# Editing a nanobody against an ArsR/SmtB family metalloregulator

The starting design is a 119-residue nanobody set against a metalloregulator ArsR/SmtB family transcription factor from Actinomycetota. All structures and binding outcomes described here are computed, not measured.

Target sequence: MAQALKLSKSPKELTSLAEQYKALGDETRLRLMMAVSSSEGSEACVCELTPETGLAQSTVSHHLKLLVDSGLLSRTQRGKWAYYALTAAAKKLLK

Starting nanobody: QVQLVESGGGVVQPGRSLRLSCAASGFTNDYYVMGWYRQAPGKQRELVAYITAFFGTTRYADSVKGRFTISRDNSKNTMYLQMNSLKPEDTAVYYCARDYFNRRSAPYWGQGTQVTVSS

A model of the two together, with the target as the first chain:
């Protein structure tokens, strides 16, 4: 029997962690995470983030979707605008 | 406690260059929107150029595109405006301004520095 390694994470946890690192492996997404973290109330809308980046809103929304799908941002609709905030997982991972 | 101090203004002939500096002190983070505004006598204060907080996106008024370049050096807490090919129309008091990303308050303003371009 091969000796089991001391694993601190289950196979499902490793999959999630890998997806989070893939999402953070992009300078645009790292800078978006910084902008959200630094915003008043630790949240920002796409309307505030788009002018900051100088990118098209569809491009910004795509990056934000990848961050949400990986569990690094949460998304809340407030009227016409979606607001994004760091999740607990993101705060732990980026400490 | 917080301060913005402009320097580098002066009197120059058309076609010459000036470099404005804006030194910031008393601020506790390195991520901020900074910009240059100008106001000529009898006119409204207008945006000249700005640089965004996290991406460093620069934008320029149409009247200065290709002649002016904004930059910043976060290690020195200083923003610059390189002004080339100066014209009499560039004569104004130049103000630097600093704002935090997505704040609802008014930006912080410097005291201004006079730029005069005359033949």
């Amino acid at each position: 029997m091969a000796q089991a390694l001391k694993l601190s994470k289950s196979p499902k946890e490793l999959t999630s962690l890998a997806e989070q690192y893939k999402a953070l492996g992009d300078e645009t997404r790292l800078r978006l995470m910084m902008a959200v973290s630094s915003s008043e109330g630790s949240e920002a809308c796409v309307c505030e983030l788009t002018p900051e980046t100088g990118l098209a809103q569809s491009t910004v929304s795509h990056h934000l979707k990848l961050l949400v799908d990986s569990g690094l941002l949460s998304r809340t609709q407030r009227g016409k605008w979606a607001y994004y905030a760091l999740t607990a997982a993101a705060k732990k991972l980026l400490k | 406690q917080v301060q913005l101090v402009e320097s580098g203004g002066g009197v120059v002939q058309p076609g010459r260059s000036l470099r404005l500096s804006c030194a910031a002190s008393g601020f506790t983070n390195d991520y901020y929107v900074m910009g240059w505004y100008r106001q000529a006598p009898g006119k409204q204060r207008e945006l000249v150029a700005y640089i965004t907080a996290f991406f460093g996106t620069t934008r320029y008024a149409d009247s200065v595109k290709g002649r002016f370049t904004i930059s910043r050096d976060n290690s020195k807490n200083t923003m610059y405006l390189q002004m080339n090919s100066l014209k009499p129309e560039d004569t104004a008091v130049y103000y630097c301004a600093r704002d935090y990303f997505n704040r609802r308050s008014a930006p912080y303003w410097g005291q201004g520095t006079q730029v005069t371009v005359s033949s």

Residues are numbered sequentially along each chain, not by an antibody scheme. The site combines helical surface with an acidic loop. In the nanobody's CDR2, Phe54 rests against target Met34, Ala35 and Ser38, and Phe55 against target Thr28, Arg31, Leu32 and Thr53. Both also meet target Glu52, to which binder Thr52 and Thr57 form hydrogen bonds. In CDR3, Phe101 covers a patch around target Ala35 and Leu49, while Asn102 hydrogen-bonds to target Ser39, Glu40 and Glu48.

Each design is made from, and compared with, the best so far, called the reference. All edits are in the binder.

## Tyr31→Phe and Thr57→Ile

With Tyr31→Phe in CDR1 and Thr57→Ile in CDR2, predicted affinity falls sharply. In the reference, Tyr31 touches target Met34, and Thr57 hydrogen-bonds to the backbone of target Glu52 and Thr53. Both edits remove a hydroxyl, but the variant cannot be placed reliably, so the cause is unresolved.

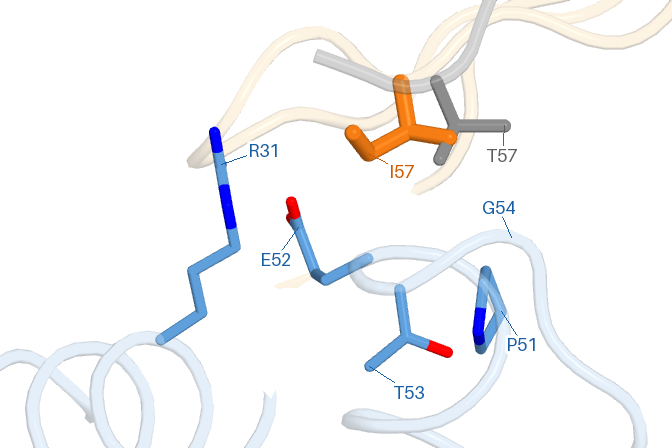
Thr57→Ile beside target Glu52, Thr53 and Gly54, with the old side chain gray, the new one orange and target residues blue. The close-ups each come from a single predicted structure, whose polar contacts are dashed; the text follows the consensus of the predictions, so the two can differ.

## Val33→Ile and Thr52→Ser

Val33→Ile in CDR1 with Thr52→Ser in CDR2 is predicted to diminish binding greatly. Val33 has no lasting target contact, whereas Thr52 hydrogen-bonds to the side chain and backbone of target Glu52. Serine keeps the hydroxyl, but no trustworthy arrangement emerges to explain the loss.

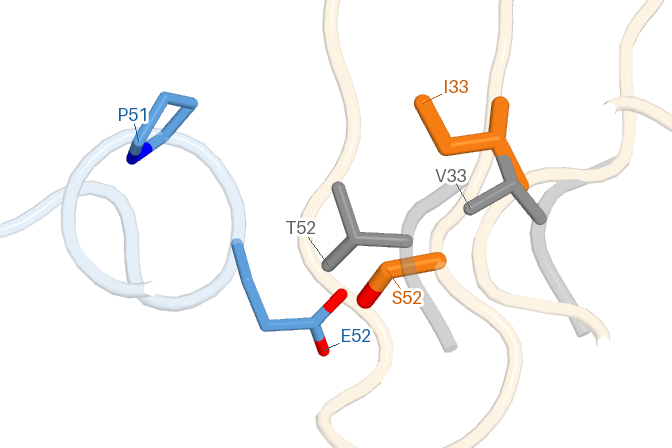
Thr52→Ser and Val33→Ile overlaid on the reference pose, near target Pro51 and Glu52.

## Phe54→Tyr and Phe55→Gln

Predicted affinity is much lower with Phe54→Tyr and Phe55→Gln. The original rings cover the helical surface around target Arg31, Leu32 and Ala35. More polar replacements may be costlier to bury there, although the variant's placement is uncertain.

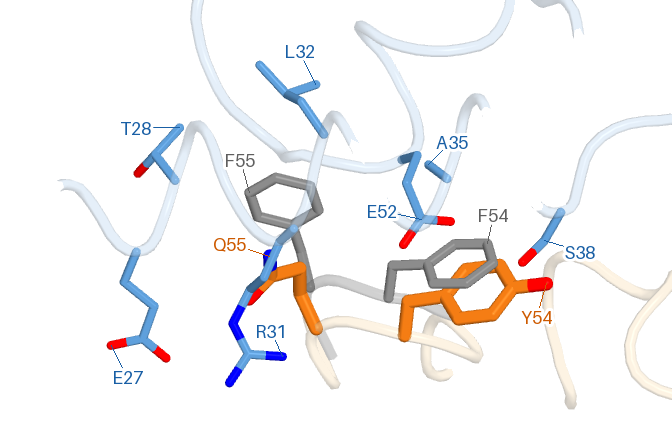
Phe54→Tyr and Phe55→Gln overlaid on the reference pose, near target Arg31, Leu32, Ala35 and Glu52.

## Asn29→Leu and Asp99→Ser

Predicted affinity rises with Asn29→Leu in CDR1 and Asp99→Ser in CDR3, and this design becomes the reference. Neither position contacts the target consistently, before or after. Elsewhere, binder Tyr50 gains packing and a hydrogen bond with target Glu52, while binder Thr52, Ala53 and Phe54 give up hydrogen bonds to it. Phe54 also settles against target Arg31. The benefit appears indirect, perhaps through loop shape or the removal of negative charge near an acidic site.

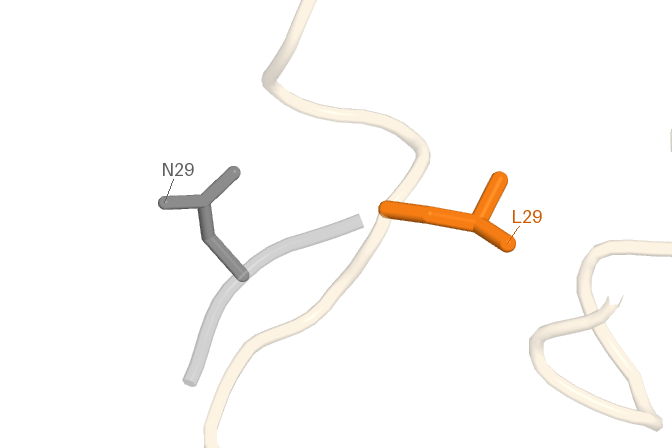
Asn29→Leu with the old binder overlaid on the new pose, and no target residue close enough to draw.

## Thr52→Ser and Thr57→Ile

Together, Thr52→Ser and Thr57→Ile are predicted to stabilize the complex, and both are carried forward. Ser52 preserves threonine's contacts with target Glu52. Ile57 trades a hydrogen bond to that residue's backbone for packing along target Glu52, Thr53 and Gly54, plausibly a useful gain in buried surface. Each edit appears in an earlier unfavorable pair, so its value seems to depend on the surrounding sequence.

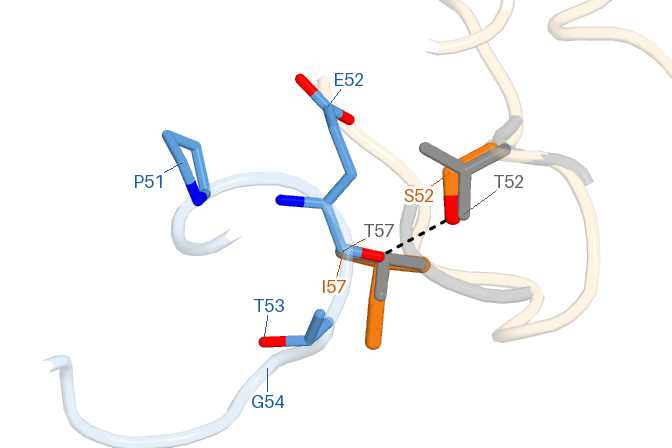
Thr57→Ile and Thr52→Ser beside target Pro51, Glu52, Thr53 and Gly54.

## Tyr50→Arg and Phe55→Tyr

The CDR2 edits Tyr50→Arg and Phe55→Tyr bring a large decrease in predicted affinity. Arg50 replaces tyrosine's hydrogen bond and packing with a salt bridge to target Glu52. Tyr55 keeps target Arg31 and Thr53 but loses Leu32 and Glu52, and binder Ile57 also leaves that glutamate. The charge pair apparently cannot make up for the lost packing.

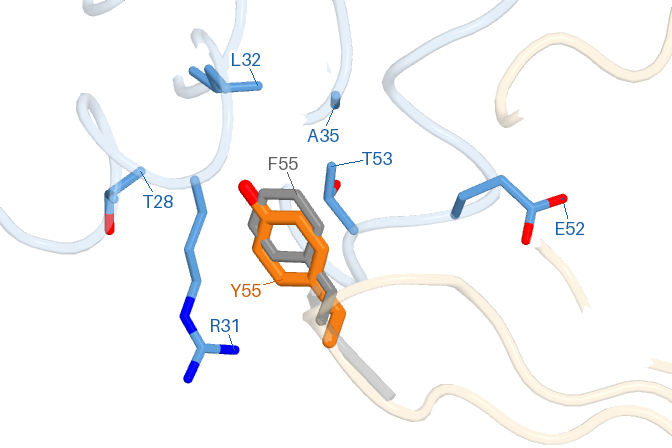
Phe55→Tyr among target Arg31, Leu32, Glu52 and Thr53.

## Tyr50→Asn and Tyr100→His

Predicted affinity falls when Tyr50→Asn accompanies Tyr100→His in CDR3. The shorter Asn50 no longer holds target Glu52. Tyr100 lies against target Ser39 and Glu40; histidine keeps the latter and hydrogen-bonds to the backbone of target Ser38, while binder Phe101 loses its own backbone bond there. Reduced coverage at either position could be responsible.

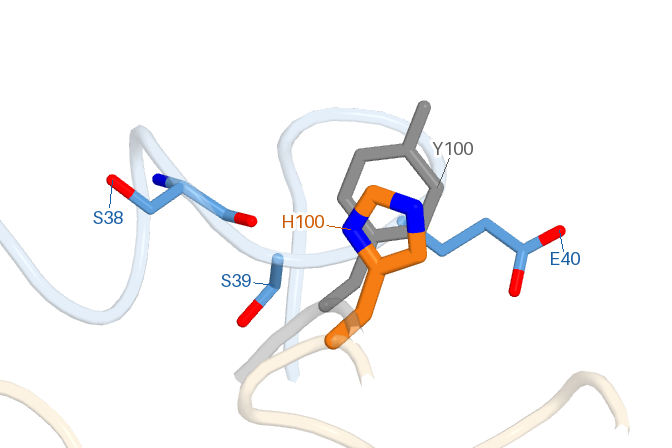
Tyr100→His beside target Ser38, Ser39 and Glu40.

## Tyr50→Asn and Tyr100→Thr

Pairing Tyr50→Asn with Tyr100→Thr makes predicted affinity far lower. Asn50 again disengages, and Thr100 touches only target Glu40. Target Glu52 gains a salt bridge to binder Arg59 but loses binder Ile57. Only position 100 differs from the preceding design, so threonine fares worse than histidine in this setting, perhaps because it is smaller and makes no bond to target Ser38.

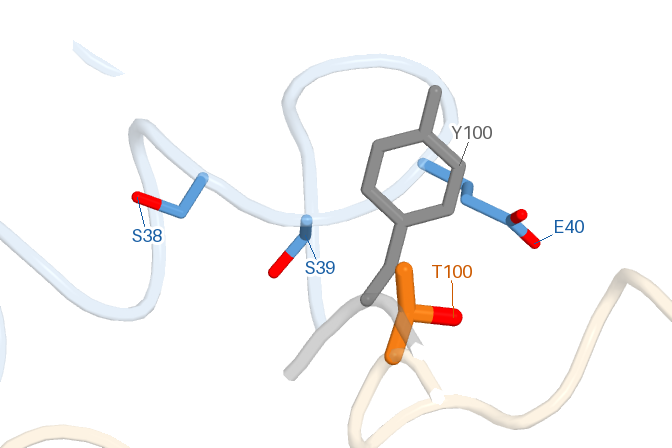
Tyr100→Thr beside target Ser38, Ser39 and Glu40.

## Phe54→Leu and Tyr100→Trp

Phe54→Leu with Tyr100→Trp is predicted to destabilize the complex markedly. Leu54 keeps its backbone hydrogen bond to target Arg31, but its packing shrinks to target Met34 and Ala35. Trp100 retains tyrosine's contacts and adds target Ser38. The missing phenyl ring is a plausible cause, though tryptophan's bulk may also cost something.

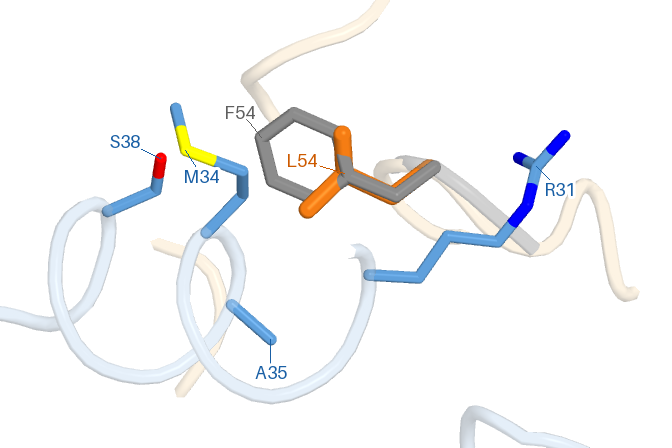
Phe54→Leu among target Arg31, Met34, Ala35 and Ser38.

## Ser52→Tyr and Phe55→Met

With Ser52→Tyr and Phe55→Met, predicted affinity decreases steeply. The variant has no dependable placement. Tyrosine may crowd the space serine occupies against target Glu52, and methionine lacks the flat face that Phe55 offers target Arg31 and Leu32.

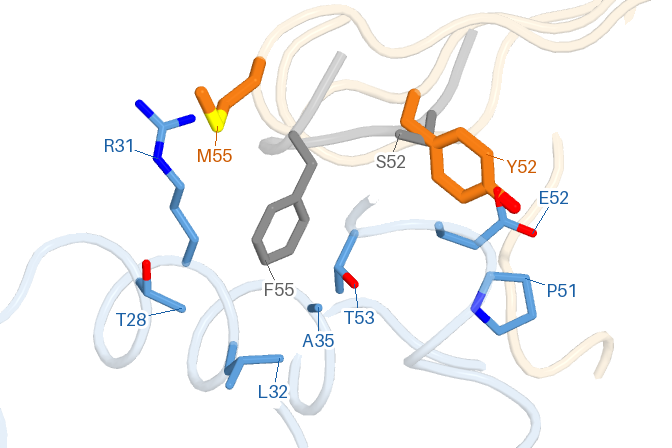
Phe55→Met and Ser52→Tyr overlaid on the reference pose, near target Arg31, Leu32, Glu52 and Thr53.

## Ser52→Met and Phe55→Leu

Ser52→Met and Phe55→Leu are predicted to diminish binding severely. The nanobody shifts: Met52 leaves target Glu52 and only grazes Ala35 and Ser38, while Leu55 exchanges the ring's former partners for target Met34. Binder Phe54 loses its backbone bond to target Arg31. The original small and aromatic pair probably helps seat CDR2.

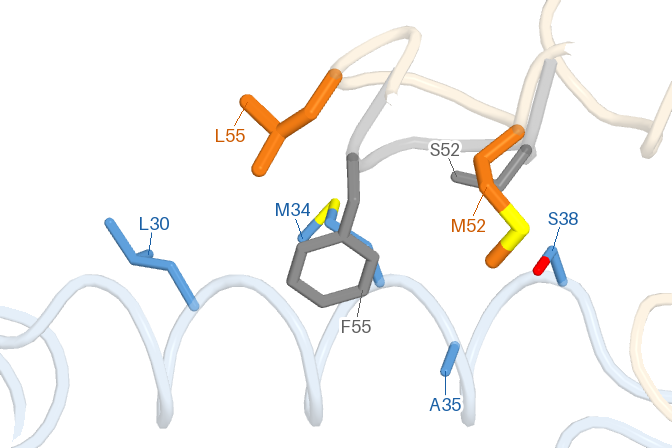
Phe55→Leu and Ser52→Met near target Met34, Ala35 and Ser38, with the old binder overlaid on the new pose.

## Tyr31→Thr and Phe101→Lys

Predicted affinity is far lower after Tyr31→Thr and Phe101→Lys. In the reference, Tyr31 only brushes target Ser38, whereas Phe101 covers target Ala35, Ser39, Leu49 and Glu52. A charge on this partly nonpolar patch is the likelier problem, but the new contacts cannot be established.

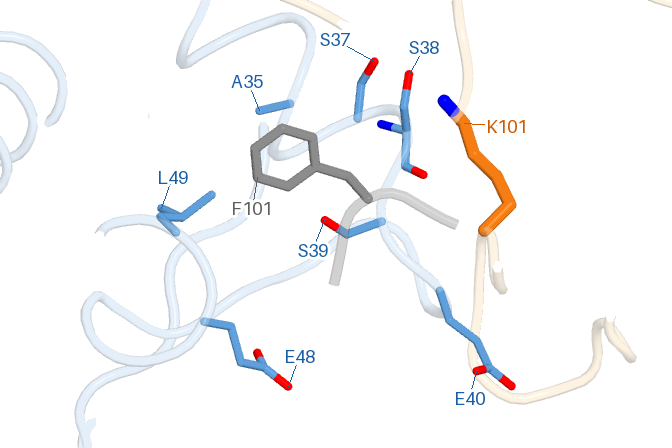
Phe101→Lys overlaid on the reference pose, near target Ala35, Ser39, Glu48 and Leu49.

## Tyr50→His and Tyr100→Asn

Tyr50→His with Tyr100→Asn lowers predicted affinity. His50 scarcely reaches target Glu52 and lacks tyrosine's hydrogen bond. Asn100 keeps target Glu40, loses Ser39 and bonds to the Ser38 backbone, which binder Phe101 releases. Smaller polar residues again seem to be incomplete substitutes for these tyrosines.

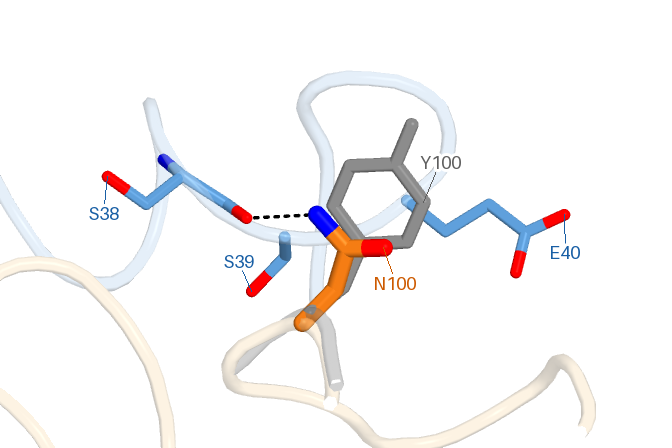
Tyr100→Asn beside target Ser38, Ser39 and Glu40.

## Val33→Ile and Thr58→Ile

Val33→Ile, combined with Thr58→Ile in CDR2, is predicted to boost binding, giving a new reference. Unlike valine, Ile33 reaches target Glu52, while position 58 has no lasting contact in either form. Binder Ser52 loses its packing on that glutamate and moves its hydrogen bond from the backbone to the side chain, and binder Arg104 gains contact with target Glu43. A closer fit around target Glu52 may help, although neither edit is isolated.

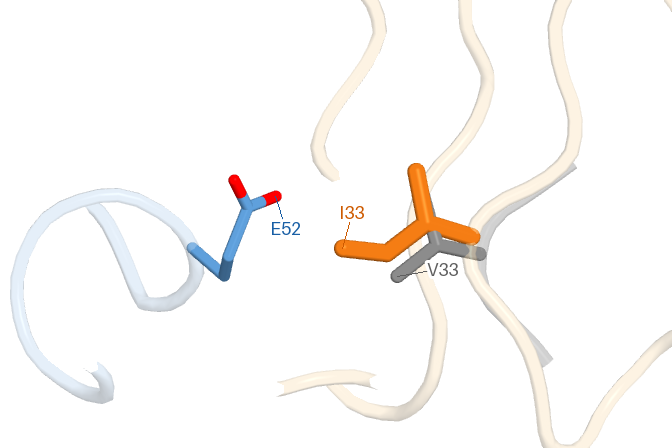
Val33→Ile beside target Glu52.

## Phe101→Tyr and Ser105→Asn

Predicted affinity falls greatly with the CDR3 edits Phe101→Tyr and Ser105→Asn. Tyr101 keeps the ring's contacts and adds target Ser39. Asn105 still hydrogen-bonds to target Glu40, but no longer through its own backbone. Binder Ser52 and Phe55 lose interactions with target Glu52, suggesting that the disturbance spreads to CDR2.

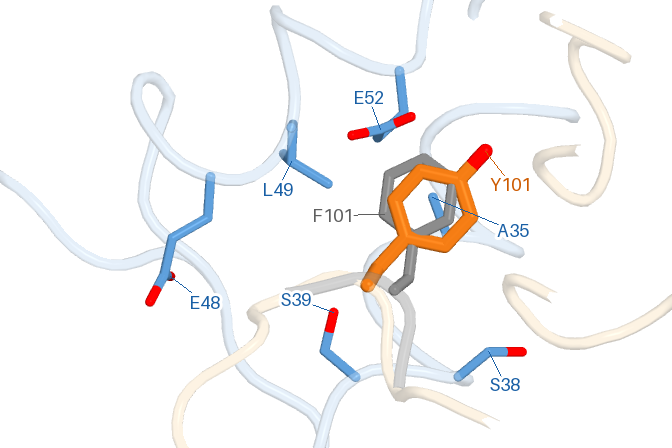
Phe101→Tyr among target Ala35, Ser39, Leu49 and Glu52.

## Phe55→Arg and Ile57→Leu

Phe55→Arg and Ile57→Leu are predicted to destabilize the complex strongly. Arg55 hydrogen-bonds to target Thr28 but abandons Leu32, Glu52 and Thr53, and its charge may be unwelcome beside target Arg31. Leu57 only skims the stretch around target Glu52 where isoleucine packs.

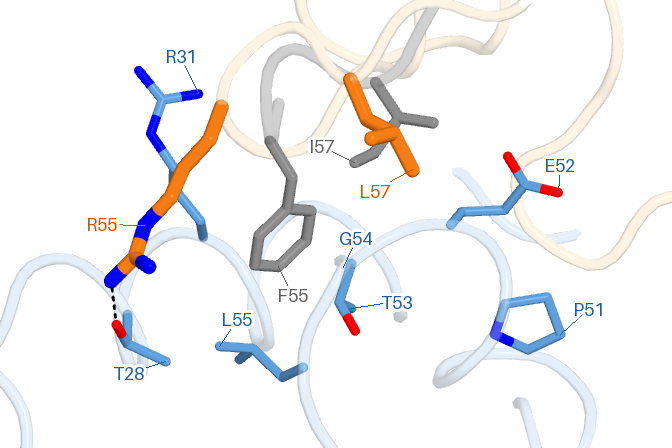
Phe55→Arg and Ile57→Leu near target Thr28, Arg31, Glu52 and Thr53.

## Phe54→Asp and Asn102→Phe

A large fall in predicted affinity follows Phe54→Asp and Asn102→Phe. The variant's position is unreliable, but aspartate seems ill suited to replace a ring over target Met34 and Ala35. A phenyl side chain also cannot reproduce asparagine's hydrogen bonds to the backbone of target Glu40 and Glu43.

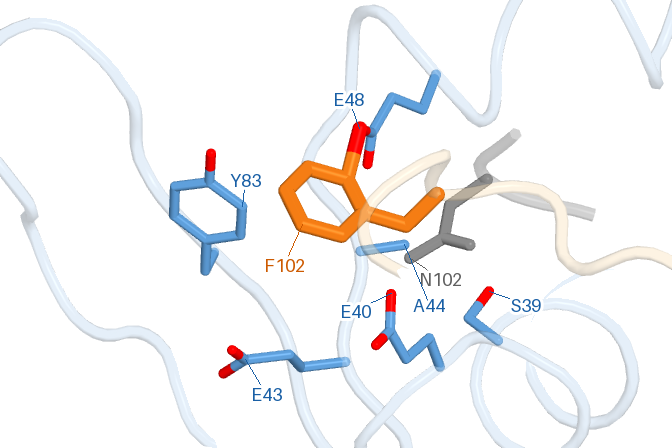
Asn102→Phe near target Ser39, Glu40, Glu43 and Glu48.

## Ile58→Thr and Ser105→Thr

With Ile58→Thr and Ser105→Thr, predicted affinity decreases. Thr105 preserves serine's hydrogen bonds to target Glu40 and adds packing, while position 58 still lacks a stable contact. The contacts do not explain this result.

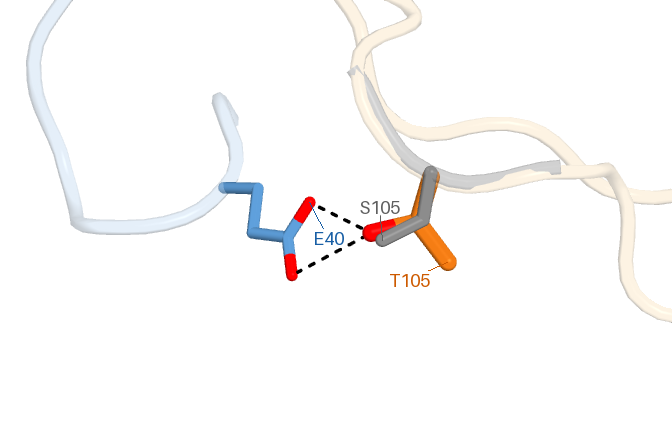
Ser105→Thr beside target Glu40.

## Tyr100→Met and Asn102→Gly

Tyr100→Met and Asn102→Gly leave predicted affinity much lower. Met100 maintains contact with target Ser39 and Glu40. Gly102 loses asparagine's hydrogen bonds and merely brushes target Glu48, and binder Arg104 loses its packing against target Glu43. Removal of the asparagine side chain is the more plausible cause.

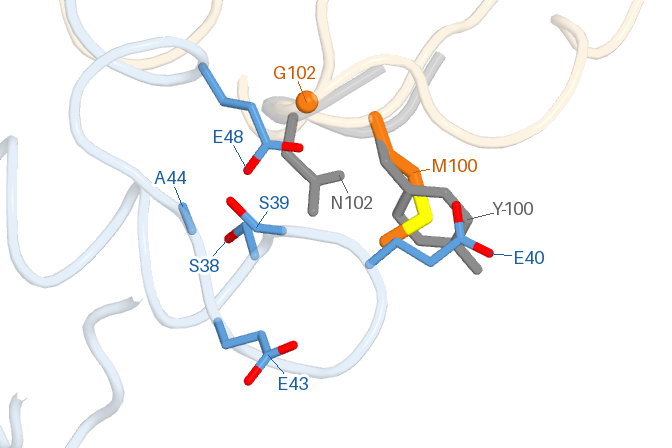
Asn102→Gly and Tyr100→Met near target Ser39, Glu40, Glu43 and Glu48.

## Asn29→Leu, Val33→Ile, Thr52→Ser, Thr57→Ile, Thr58→Ile and Asp99→Ser together

The best design overall is the reference established by Val33→Ile and Thr58→Ile, which carries these six edits. Its predicted affinity is far higher than the starting design's, and its interface is modelled with confidence.

Final nanobody: QVQLVESGGGVVQPGRSLRLSCAASGFTLDYYIMGWYRQAPGKQRELVAYISAFFGIIRYADSVKGRFTISRDNSKNTMYLQMNSLKPEDTAVYYCARSYFNRRSAPYWGQGTQVTVSS

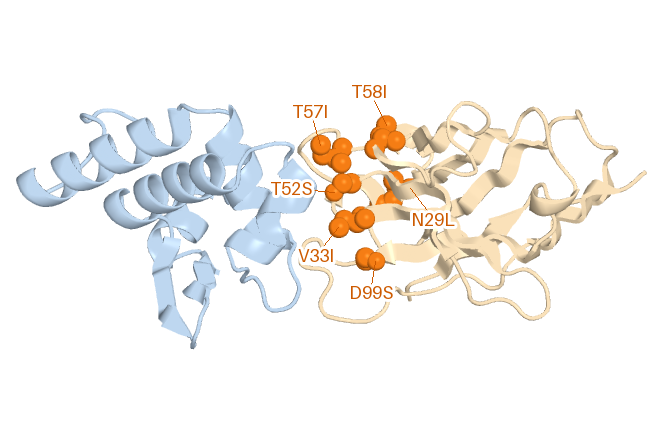
The final complex, with the target pale blue, the binder pale orange and side chains that differ from the start as orange spheres.

Because the edits come in pairs, preferences at single positions remain inferences. The predictions favor phenylalanine at binder positions 54, 55 and 101, covering the helical surface around target Arg31, Leu32, Met34, Ala35 and Leu49. They also favor enclosing target Glu52, with hydrogen bonds from binder Tyr50 and the small Ser52, nonpolar contact from Ile33 and Ile57, and a salt bridge from Arg103.

Along the acidic loop, the favored binder lays Tyr100 against target Ser39 and Glu40 and uses Asn102 to bond to the target backbone. Binder Ser105 hydrogen-bonds to target Glu40, and binder Arg104 pairs with target Glu43 and Glu48.

The predictions disfavor designs that make the phenylalanines polar, charged or aliphatic, put a bulky residue at binder position 52, shrink Tyr50 and Tyr100, or replace Asn102. New salt bridges do not rescue designs that also lose packing. Predicted affinity is highest when the aromatic contacts stay intact and modest edits are made around them.